Reading the interface of a minibinder against a Ruminococcus conserved domain protein

The surface this binder covers lies toward the C-terminal end of a conserved domain protein from Ruminococcus. It is built from short helices and loops, with leucine-rich patches bordered by charged side chains. The binder has 67 residues and meets this surface mainly through its second and third helices. Every structure and outcome here is computed, so each is a model's prediction of binding rather than a measurement.

Target sequence, possibly one domain of the protein: MRDRCFEISHISEGSISGFLRDDEREIFFDNGSGEDFIDDFMLAVLTVAGIHPAVEHRESFWAELEPMMAKWAFFGSNSRIRVTVTTYDNSRTVQERSESLTLDKETLMRDVAEVLGEVLEKFGLCGYRHEWGHEFPLSLYLQLKDAVSRSAKTSLTKQISANENMGMPADGSVLSEELSLI

Starting binder: PTIEEKVRKAFEENNGGLYVPDSLPITVIDGLEFLKSKGVPDKRLDEILDKIVSKNLKELDEIKKQQ

Predicted structure:
């Protein structure tokens, strides 16, 4: 198994932490319950991947990075997503540091879906809210799973068509099977 | 009945007297509505809702015991 470009390290005691990484660097997040980092992160990913309708050319949001603040900005291309995280003081006026990652779009989508699926399996909807204070972003998660499934579905549809001559037909939706993890 | 009606009824009938924050049914409604828009049949949505409610009632009961 390869290392994932996105990981959630802890969800407990009103906070959530983890990281985003490429081959060269890691950018950490550590957020209390004031802002919903995961919801903002998923909206940005889905928007620059062209799945969620965008209202802006790029997605950006503010996040805590104790004791400072960070601005996360996402820029998409056909196959890649650039993520830039700029650290500021709490006044949001004095820039301290800026870092960028460039990630393969499909790899990021797959890794985020895998990590959130594991979180949902471990905590459930109520457990997630209990440990952090925000609701699990179910609709965004399902949108992401659908997008990942459509990519895999192209390959699986060819294999399933070959196998349907031999067995019981499935309902044809890979998404329904993945929902069994809820 | 609408997805919203089904979800709210399911949580109201199965909360076991526990408080359920309104954001939880809303989250489930939004998820099931997305699935319906992708062609998931109503019978499957009902099954998914049943799983969600059962799992979350167990978790709410565990949380209540800790208090």
């Amino acid at each position: 198994m390869r290392d994932r470009c996105f990981e959630i390290s802890h969800i407990s005691e009103g906070s959530i932490s983890g990281f985003l990484r490429d081959d060269e660097r890691e950018i950490f997040f550590d957020n209390g319950s004031g802002e919903d980092f995961i919801d903002d992160f998923m909206l940005a990913v889905l928007t620059v991947a062209g799945i969620h309708p965008a209202v802006e050319h790029r997605e950006s949001f503010w996040a805590e990075l104790e004791p400072m603040m960070a601005k996360w900005a996402f820029f998409g291309s056909n196959s890649r997503i650039r993520v830039t995280v700029t650290t500021y003081d709490n006044s949001r006026t004095v820039q301290e540091r800026s870092e960028s990652l460039t990630l393969d779009k499909e790899t990021l989508m797959r890794d985020v879906a895998e990590v959130l699926g594991e979180v949902l399996e471990k905590f459930g909807l109520c457990g997630y809210r209990h440990e952090w204070g925000h609701e699990f972003p179910l609709s965004l998660y399902l949108q992401l799973k659908d997008a990942v499934s459509r990519s895999a579905k192209t390959s699986l549809t060819k294999q399933i068509s070959a196998n349907e001559n031999m067995g019981m037909p499935a309902d044809g939706s890979v998404l329904s099977e993945e929902l069994s993890l809820i | 009945p609408t997805i919203e009606e089904k979800v709210r009824k399911a949580f109201e009938e199965n909360n076991g007297g526990l408080y359920v924050p309104d954001s939880l049914p809303i989250t489930v409604i939004d998820g099931l509505e997305f699935l319906k828009s992708k062609g998931v049949p109503d019978k499957r949505l009902d099954e998914i809702l049943d799983k969600i409610v059962s799992k979350n009632l167990k978790e709410l009961d565990e949380i209540k015991k800790q208090q």

In the starting model, the binder's P21 rests against target R129, while S23 and L24 hydrogen-bond to target E135. Further along helix 2, F34 and L35 cover target L142 and its surroundings, and K38 pairs with target D146. From helix 3, I48 and I52 meet target L179 and I182, and N56, E59 and L60 gather around target C126. All mutations are in the binder, and each design is built on and compared with the current lead, initially the starting binder.

1. T27N comes out behind in the prediction. In helix 2, T27 only grazes target E135, F136 and L138, whereas the asparagine amide hydrogen-bonds to the backbone of F136 and L138. Elsewhere, binder K55 gains contact with target G124, but L24 loses its backbone bond to target E135, and E59 loses its contact with target G124 and its bond to C126. The new bonds may require a shift that costs more than they return. The starting binder remains the lead.

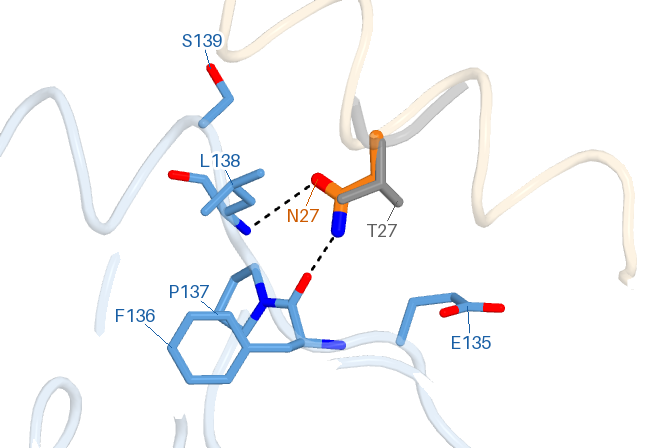
T27N beside target E135, F136 and L138, with the old side chain in gray, the new one in orange and target residues in blue. Only one of the repeated predictions is pictured each time, with dashes for its possible hydrogen bonds; a bond that most other predictions lack is treated as absent in the text.

2. S23N + F34N is predicted to bind far worse. The model finds no reliable placement for this binder, so only the old contacts can guide us. S23 hydrogen-bonds to target E135, and the F34 ring lies across target L142, Q143 and D146. A small polar amide is a poor substitute for that broad nonpolar face, although the change at 23 could also contribute.

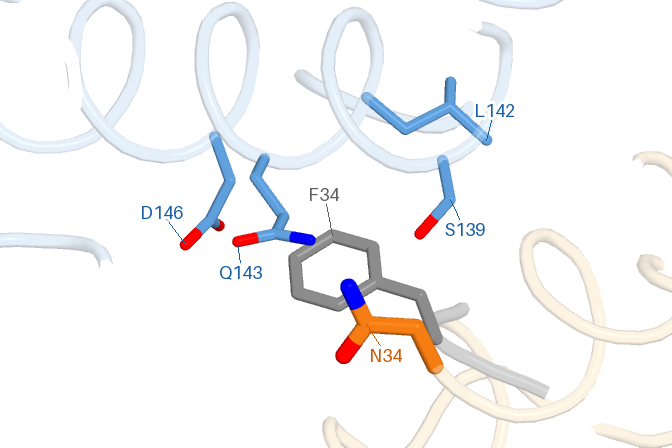
F34N, laid onto the lead's pose, with target S139, L142, Q143 and D146.

3. With D30F + I48H, the modelled interface deteriorates sharply, and the binder's position becomes uncertain. D30 in helix 2 just reaches target S139, and I48 in helix 3 sits against target L179. Phenylalanine may be too bulky for the first site, and histidine too polar for the second. The pair cannot tell us which matters more.

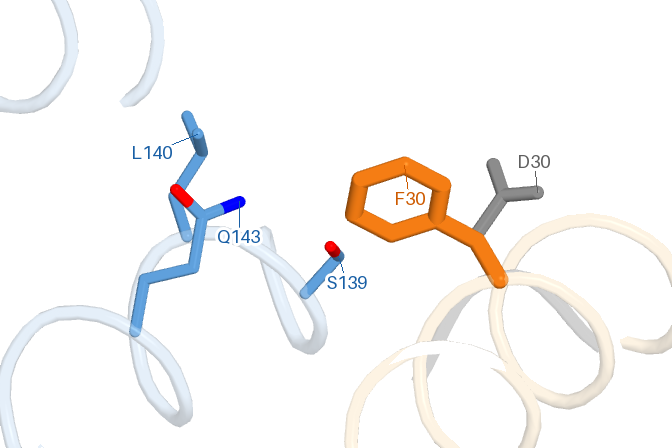
D30F, superimposed on the lead's pose, near target S139, L140 and Q143.

4. K38R + V40P falls far behind in the prediction, with no dependable bound structure. K38, late in helix 2, forms a salt bridge with target D146 but also lies near the positive R150. Arginine keeps the charge, yet its larger head may fit poorly between them. Loop residue V40 has no stable contact with the target, so proline there might act by restricting the turn between the binder's helices.

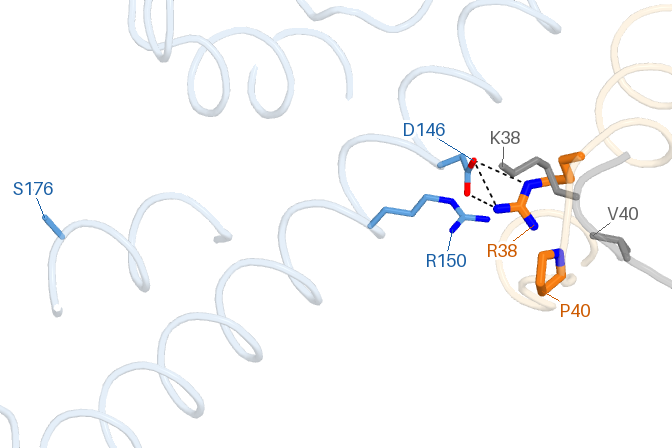
K38R and V40P with target D146, R150 and S176.

5. Predicted binding is reduced by L24D + E59L. L24 lies against target L125 and makes a backbone bond to E135, while aspartate only skims E135, bringing like charges together. In helix 3, E59 touches target G124 and C126 and bonds to the C126 backbone. Leucine has no side-chain group for such a bond and settles against target F123 instead. Binder T27 and N56 gain hydrogen bonds to the target backbone, but P21 and S23 lose their hold on target R129 and E135. As in design 1, the new bonds apparently fail to repay the losses.

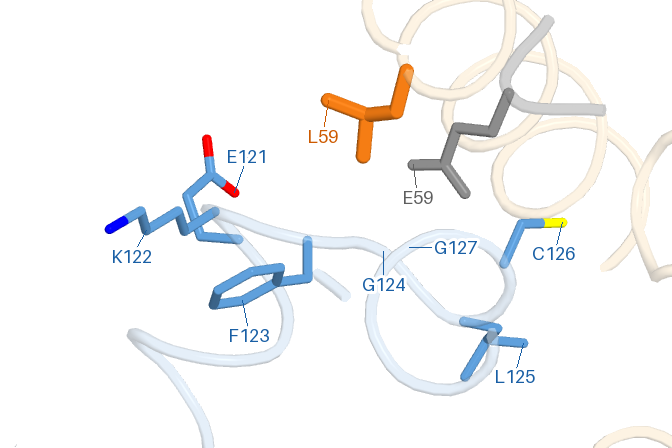
E59L beside the target segment from E121 to G127, including F123 and C126.

6. P25K improves the modelled interface. Neither residue at this helix 2 position makes lasting contact with the target. The changes appear elsewhere: binder T27 now nestles against target L138, and E59 loses its close packing with target C126. Proline lacks a backbone NH and constrains a helix, so lysine may let this stretch sit more comfortably, though the contacts do not establish that. The design becomes the current lead, carrying P25K forward.

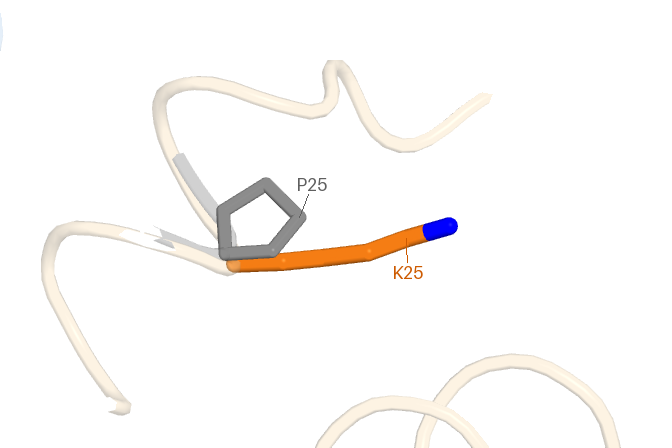
P25K, with no target residue close enough to be drawn.

7. T27S + K55H is expected to reduce affinity greatly. Serine lacks threonine's methyl group, and position 27 trades its packing against target L138 for a bond to the F136 backbone. In helix 3, K55 brushes target L120, E121 and I182, and histidine is similarly marginal, near L120 and G124. Binder L24 gains contact with target C126 and K51 bonds to the backbone of target S180, but I48 and I52 come away from target L179 and I182. Losing that hydrophobic burial is a plausible cause.

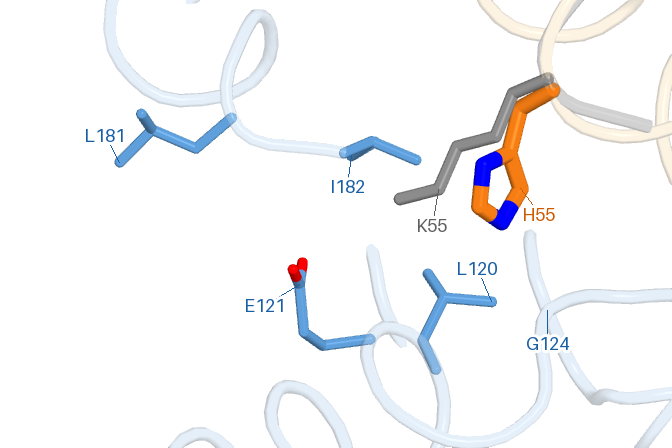
K55H among target L120, E121, G124, L181 and I182.

8. For L24R + L35N, predicted binding drops steeply, and no trustworthy complex emerges. Both leucines belong to helix 2. In the lead, L24 touches target L125 and E135, and L35 fits among target L142, L175 and L179. Arginine might seem a good partner for E135, but it brings length and charge next to L125, while asparagine offers little to a cluster of leucines. Either change could be responsible.

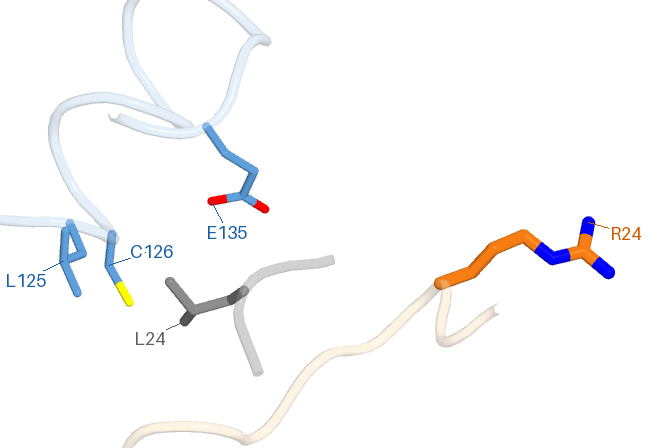
L24R, placed on the lead's pose, with target L125, C126 and E135.

9. V28M + K38F is predicted to bind much worse, and the model cannot settle on a binding mode. V28 in helix 2 lightly touches target L125 and L138, where the longer methionine may not have room. Phenylalanine at 38 cannot form the salt bridge with target D146. It would remove the repulsion from R150, but any such relief is not enough to save this pair.

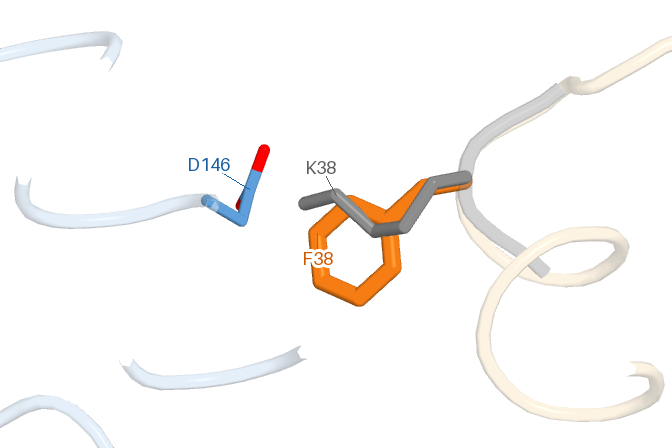
K38F, overlaid on the lead's pose, next to target D146.

10. L24N + V40Y comes out far behind in the prediction. Asparagine hydrogen-bonds to target R129 and E135, but gives up the leucine's packing against L125 and E135. Tyrosine at 40, like valine, stays clear of steady contact. Polar groups already bond well to water, so new interface bonds may not make up for lost nonpolar surface. An effect of tyrosine on the binder's loop is also possible.

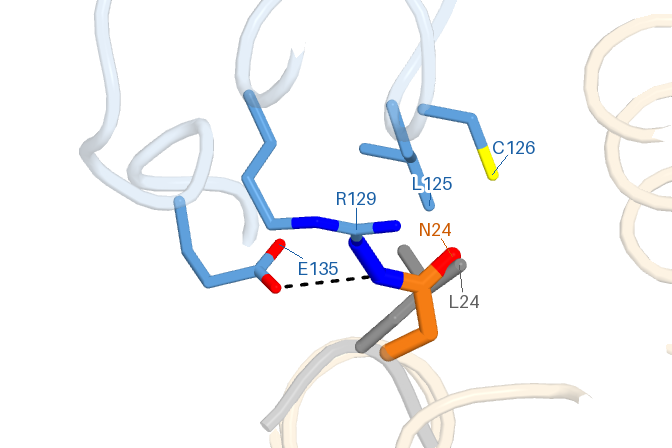
L24N with target L125, C126, R129 and E135.

11. N15K + K51E is expected to enhance affinity. Position 15 is in a loop and 51 is in helix 3, and neither engages the target steadily before or after mutation. Binder E59 regains its packing against target C126, while L24 loses its packing against target E135. These small shifts do not clearly explain the gain, which might reflect charge interactions within the binder. Both mutations join P25K in the current lead.

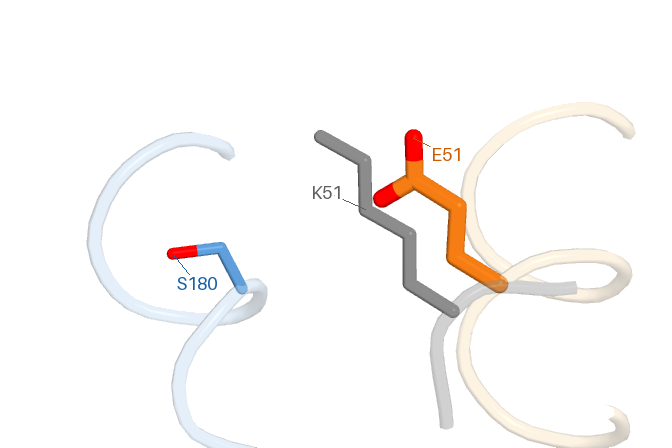
K51E near target S180.

12. The modelled interface deteriorates greatly with F34L + K55E. In the lead, F34 covers target L142, Q143 and D146, and K55 now lies along target I182 and bonds to the L181 backbone. The mutant docks differently, with L34 against target M69 and E55 just grazing target T84 and S98. Leucine may cover too little of the original patch, and glutamate may be repelled by the carboxylate that ends the target chain at I182.

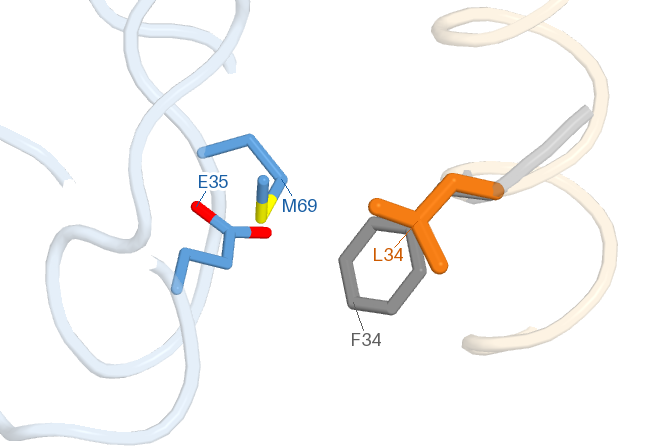
F34L with target E35 and M69, the old binder laid onto the new pose.

13. T27I + D30H is predicted to bind far worse, leaving the binder without a convincing placement. T27 rests against target L138, and D30 is at the edge of contact with target S139. Isoleucine looks suited to a leucine partner, but it adds bulk and removes a hydroxyl, and histidine is larger than aspartate. Crowding on this face of helix 2 is one possible explanation.

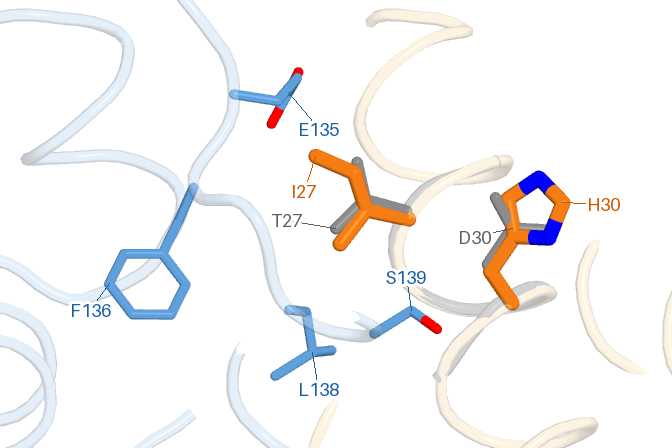
T27I and D30H, laid onto the lead's pose, with target E135, F136, L138 and S139.

14. K36Y + N56V comes out ahead in the prediction. Position 36 in helix 2 has no persistent target contact with either side chain. In helix 3, N56 touches target L125 and C126, and valine keeps only C126, a fairly nonpolar partner that should suit it. Binder E59 gains a hydrogen bond to the C126 backbone, and L24 shifts its packing from target L125 to E135. A better fit around C126 is plausible, but tyrosine's share cannot be separated. Both mutations are carried into the current lead.

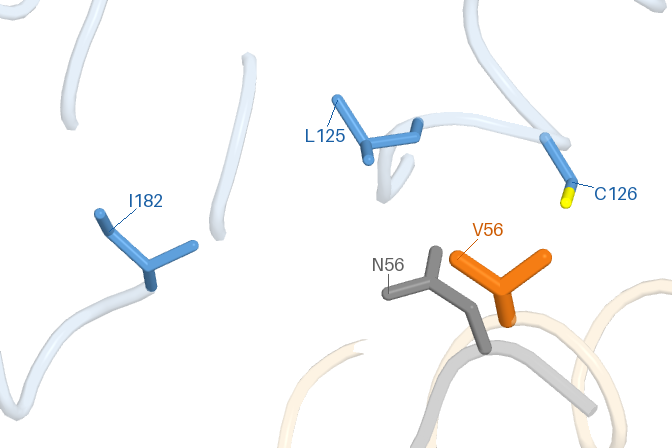
N56V with target L125, C126 and I182.

15. Predicted binding is essentially unchanged by S23T + V40I. Threonine preserves serine's hydroxyl, keeps the bond and packing with target E135, and adds a bond to target R129. Isoleucine at 40 reaches just far enough to brush target S176. These conservative changes seem tolerated together, but the added contacts bring no clear benefit, and the lead is kept.

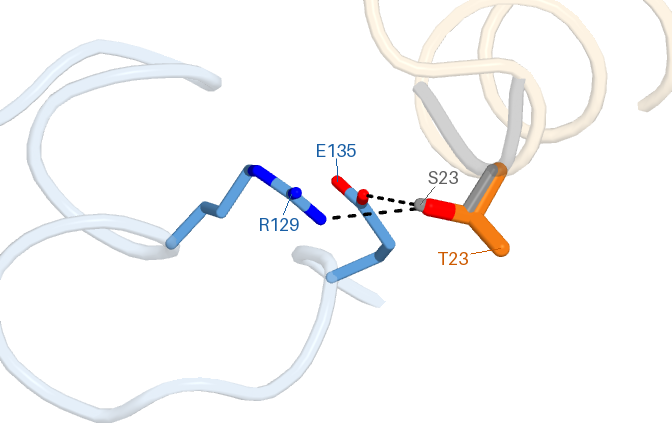
S23T with target R129 and E135.

16. S23K + K55I is expected to reduce affinity severely, and no credible pose is found. S23 bonds to target E135 at short range, so lysine may overshoot despite its complementary charge, and it could be repelled by target R129. K55 lies along target I182 and bonds to its backbone. Isoleucine could supply nonpolar contact there, but has no amino group to donate a bond.

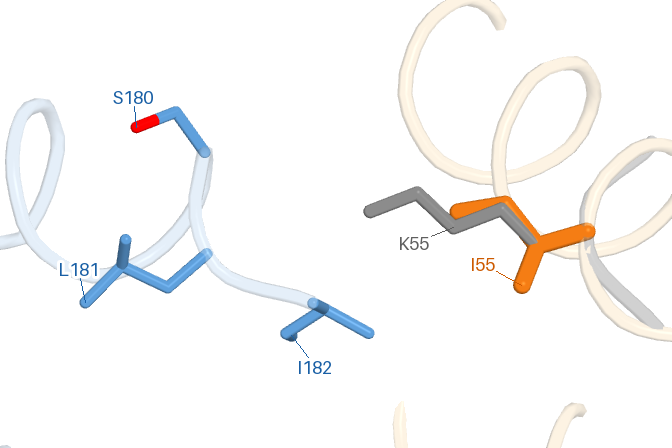
K55I, superimposed on the lead's pose, with target S180, L181 and I182.

17. With K38N + E59Q, predicted binding falls a long way, and the docking is unresolved. Asparagine cannot reproduce the salt bridge from K38 to target D146. E59 lies against target G124 and C126 and bonds to the backbone of L125 and C126. Glutamine has nearly the same shape, but a neutral amide is a weaker acceptor for backbone NH groups than a carboxylate. Both losses of charge may matter.

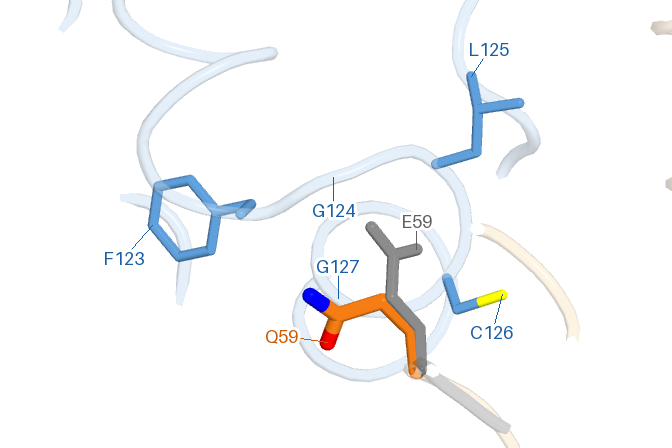
E59Q, overlaid on the lead's pose, with target F123, G124, L125, C126 and G127.

18. F34M + V56I ends up far behind in the prediction, with no well-defined complex. Both mutations preserve hydrophobic character but alter shape. Flexible methionine replaces the flat ring over target L142, Q143 and D146, and isoleucine adds a carbon beside target C126. Shape therefore seems to matter at one or both sites.

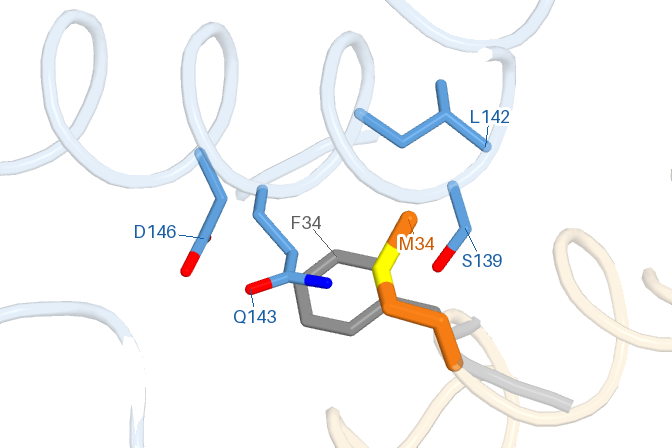
F34M, placed on the lead's pose, with target S139, L142, Q143 and D146.

The best design overall is design 14, which carries N15K + P25K + K36Y + K51E + N56V. It is predicted to bind far better than the starting binder, and its interface is modelled with confidence.

Final binder: PTIEEKVRKAFEENKGGLYVPDSLKITVIDGLEFLYSKGVPDKRLDEILDEIVSKVLKELDEIKKQQ

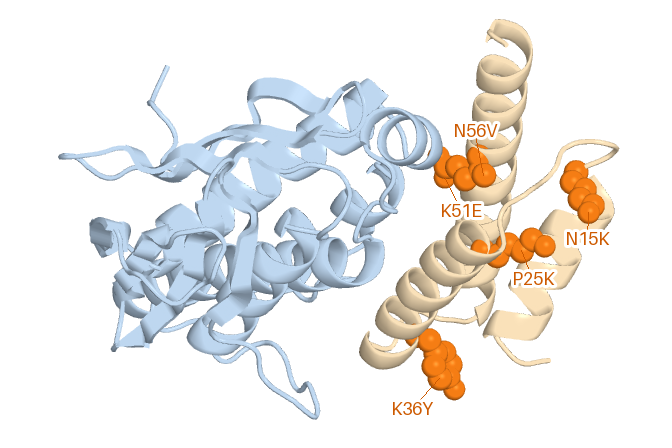
The final complex, with the target in pale blue, the binder in pale orange and the side chains that differ from the start as orange spheres.

What does this target want from a binder? The predictions favor a hydrophobic core: an aromatic ring at binder position 34 and leucine at 35 over target L142, with L35 and I48 against target L179 and I52 against I182. Around target C126 they favor the nonpolar V56, L60 and I63, together with glutamate at 59 to bond to the backbone. Near target E135 and L138, the preferred set is serine or threonine at 23, leucine at 24 and threonine at 27. Lysines at 38 and 55 serve target D146 and the chain end at I182.

The predictions argue against trading established packing for new hydrogen bonds, removing the charges at 38, 55 and 59, or adding bulk at 27, 28 and 30. Most of these warnings come from paired mutations, so they are provisional for any one position. Of the retained mutations, only N56V touches the target steadily, and only P25K shows its benefit alone. The predictions thus favor preserving the main contacts while adjusting the binder around them.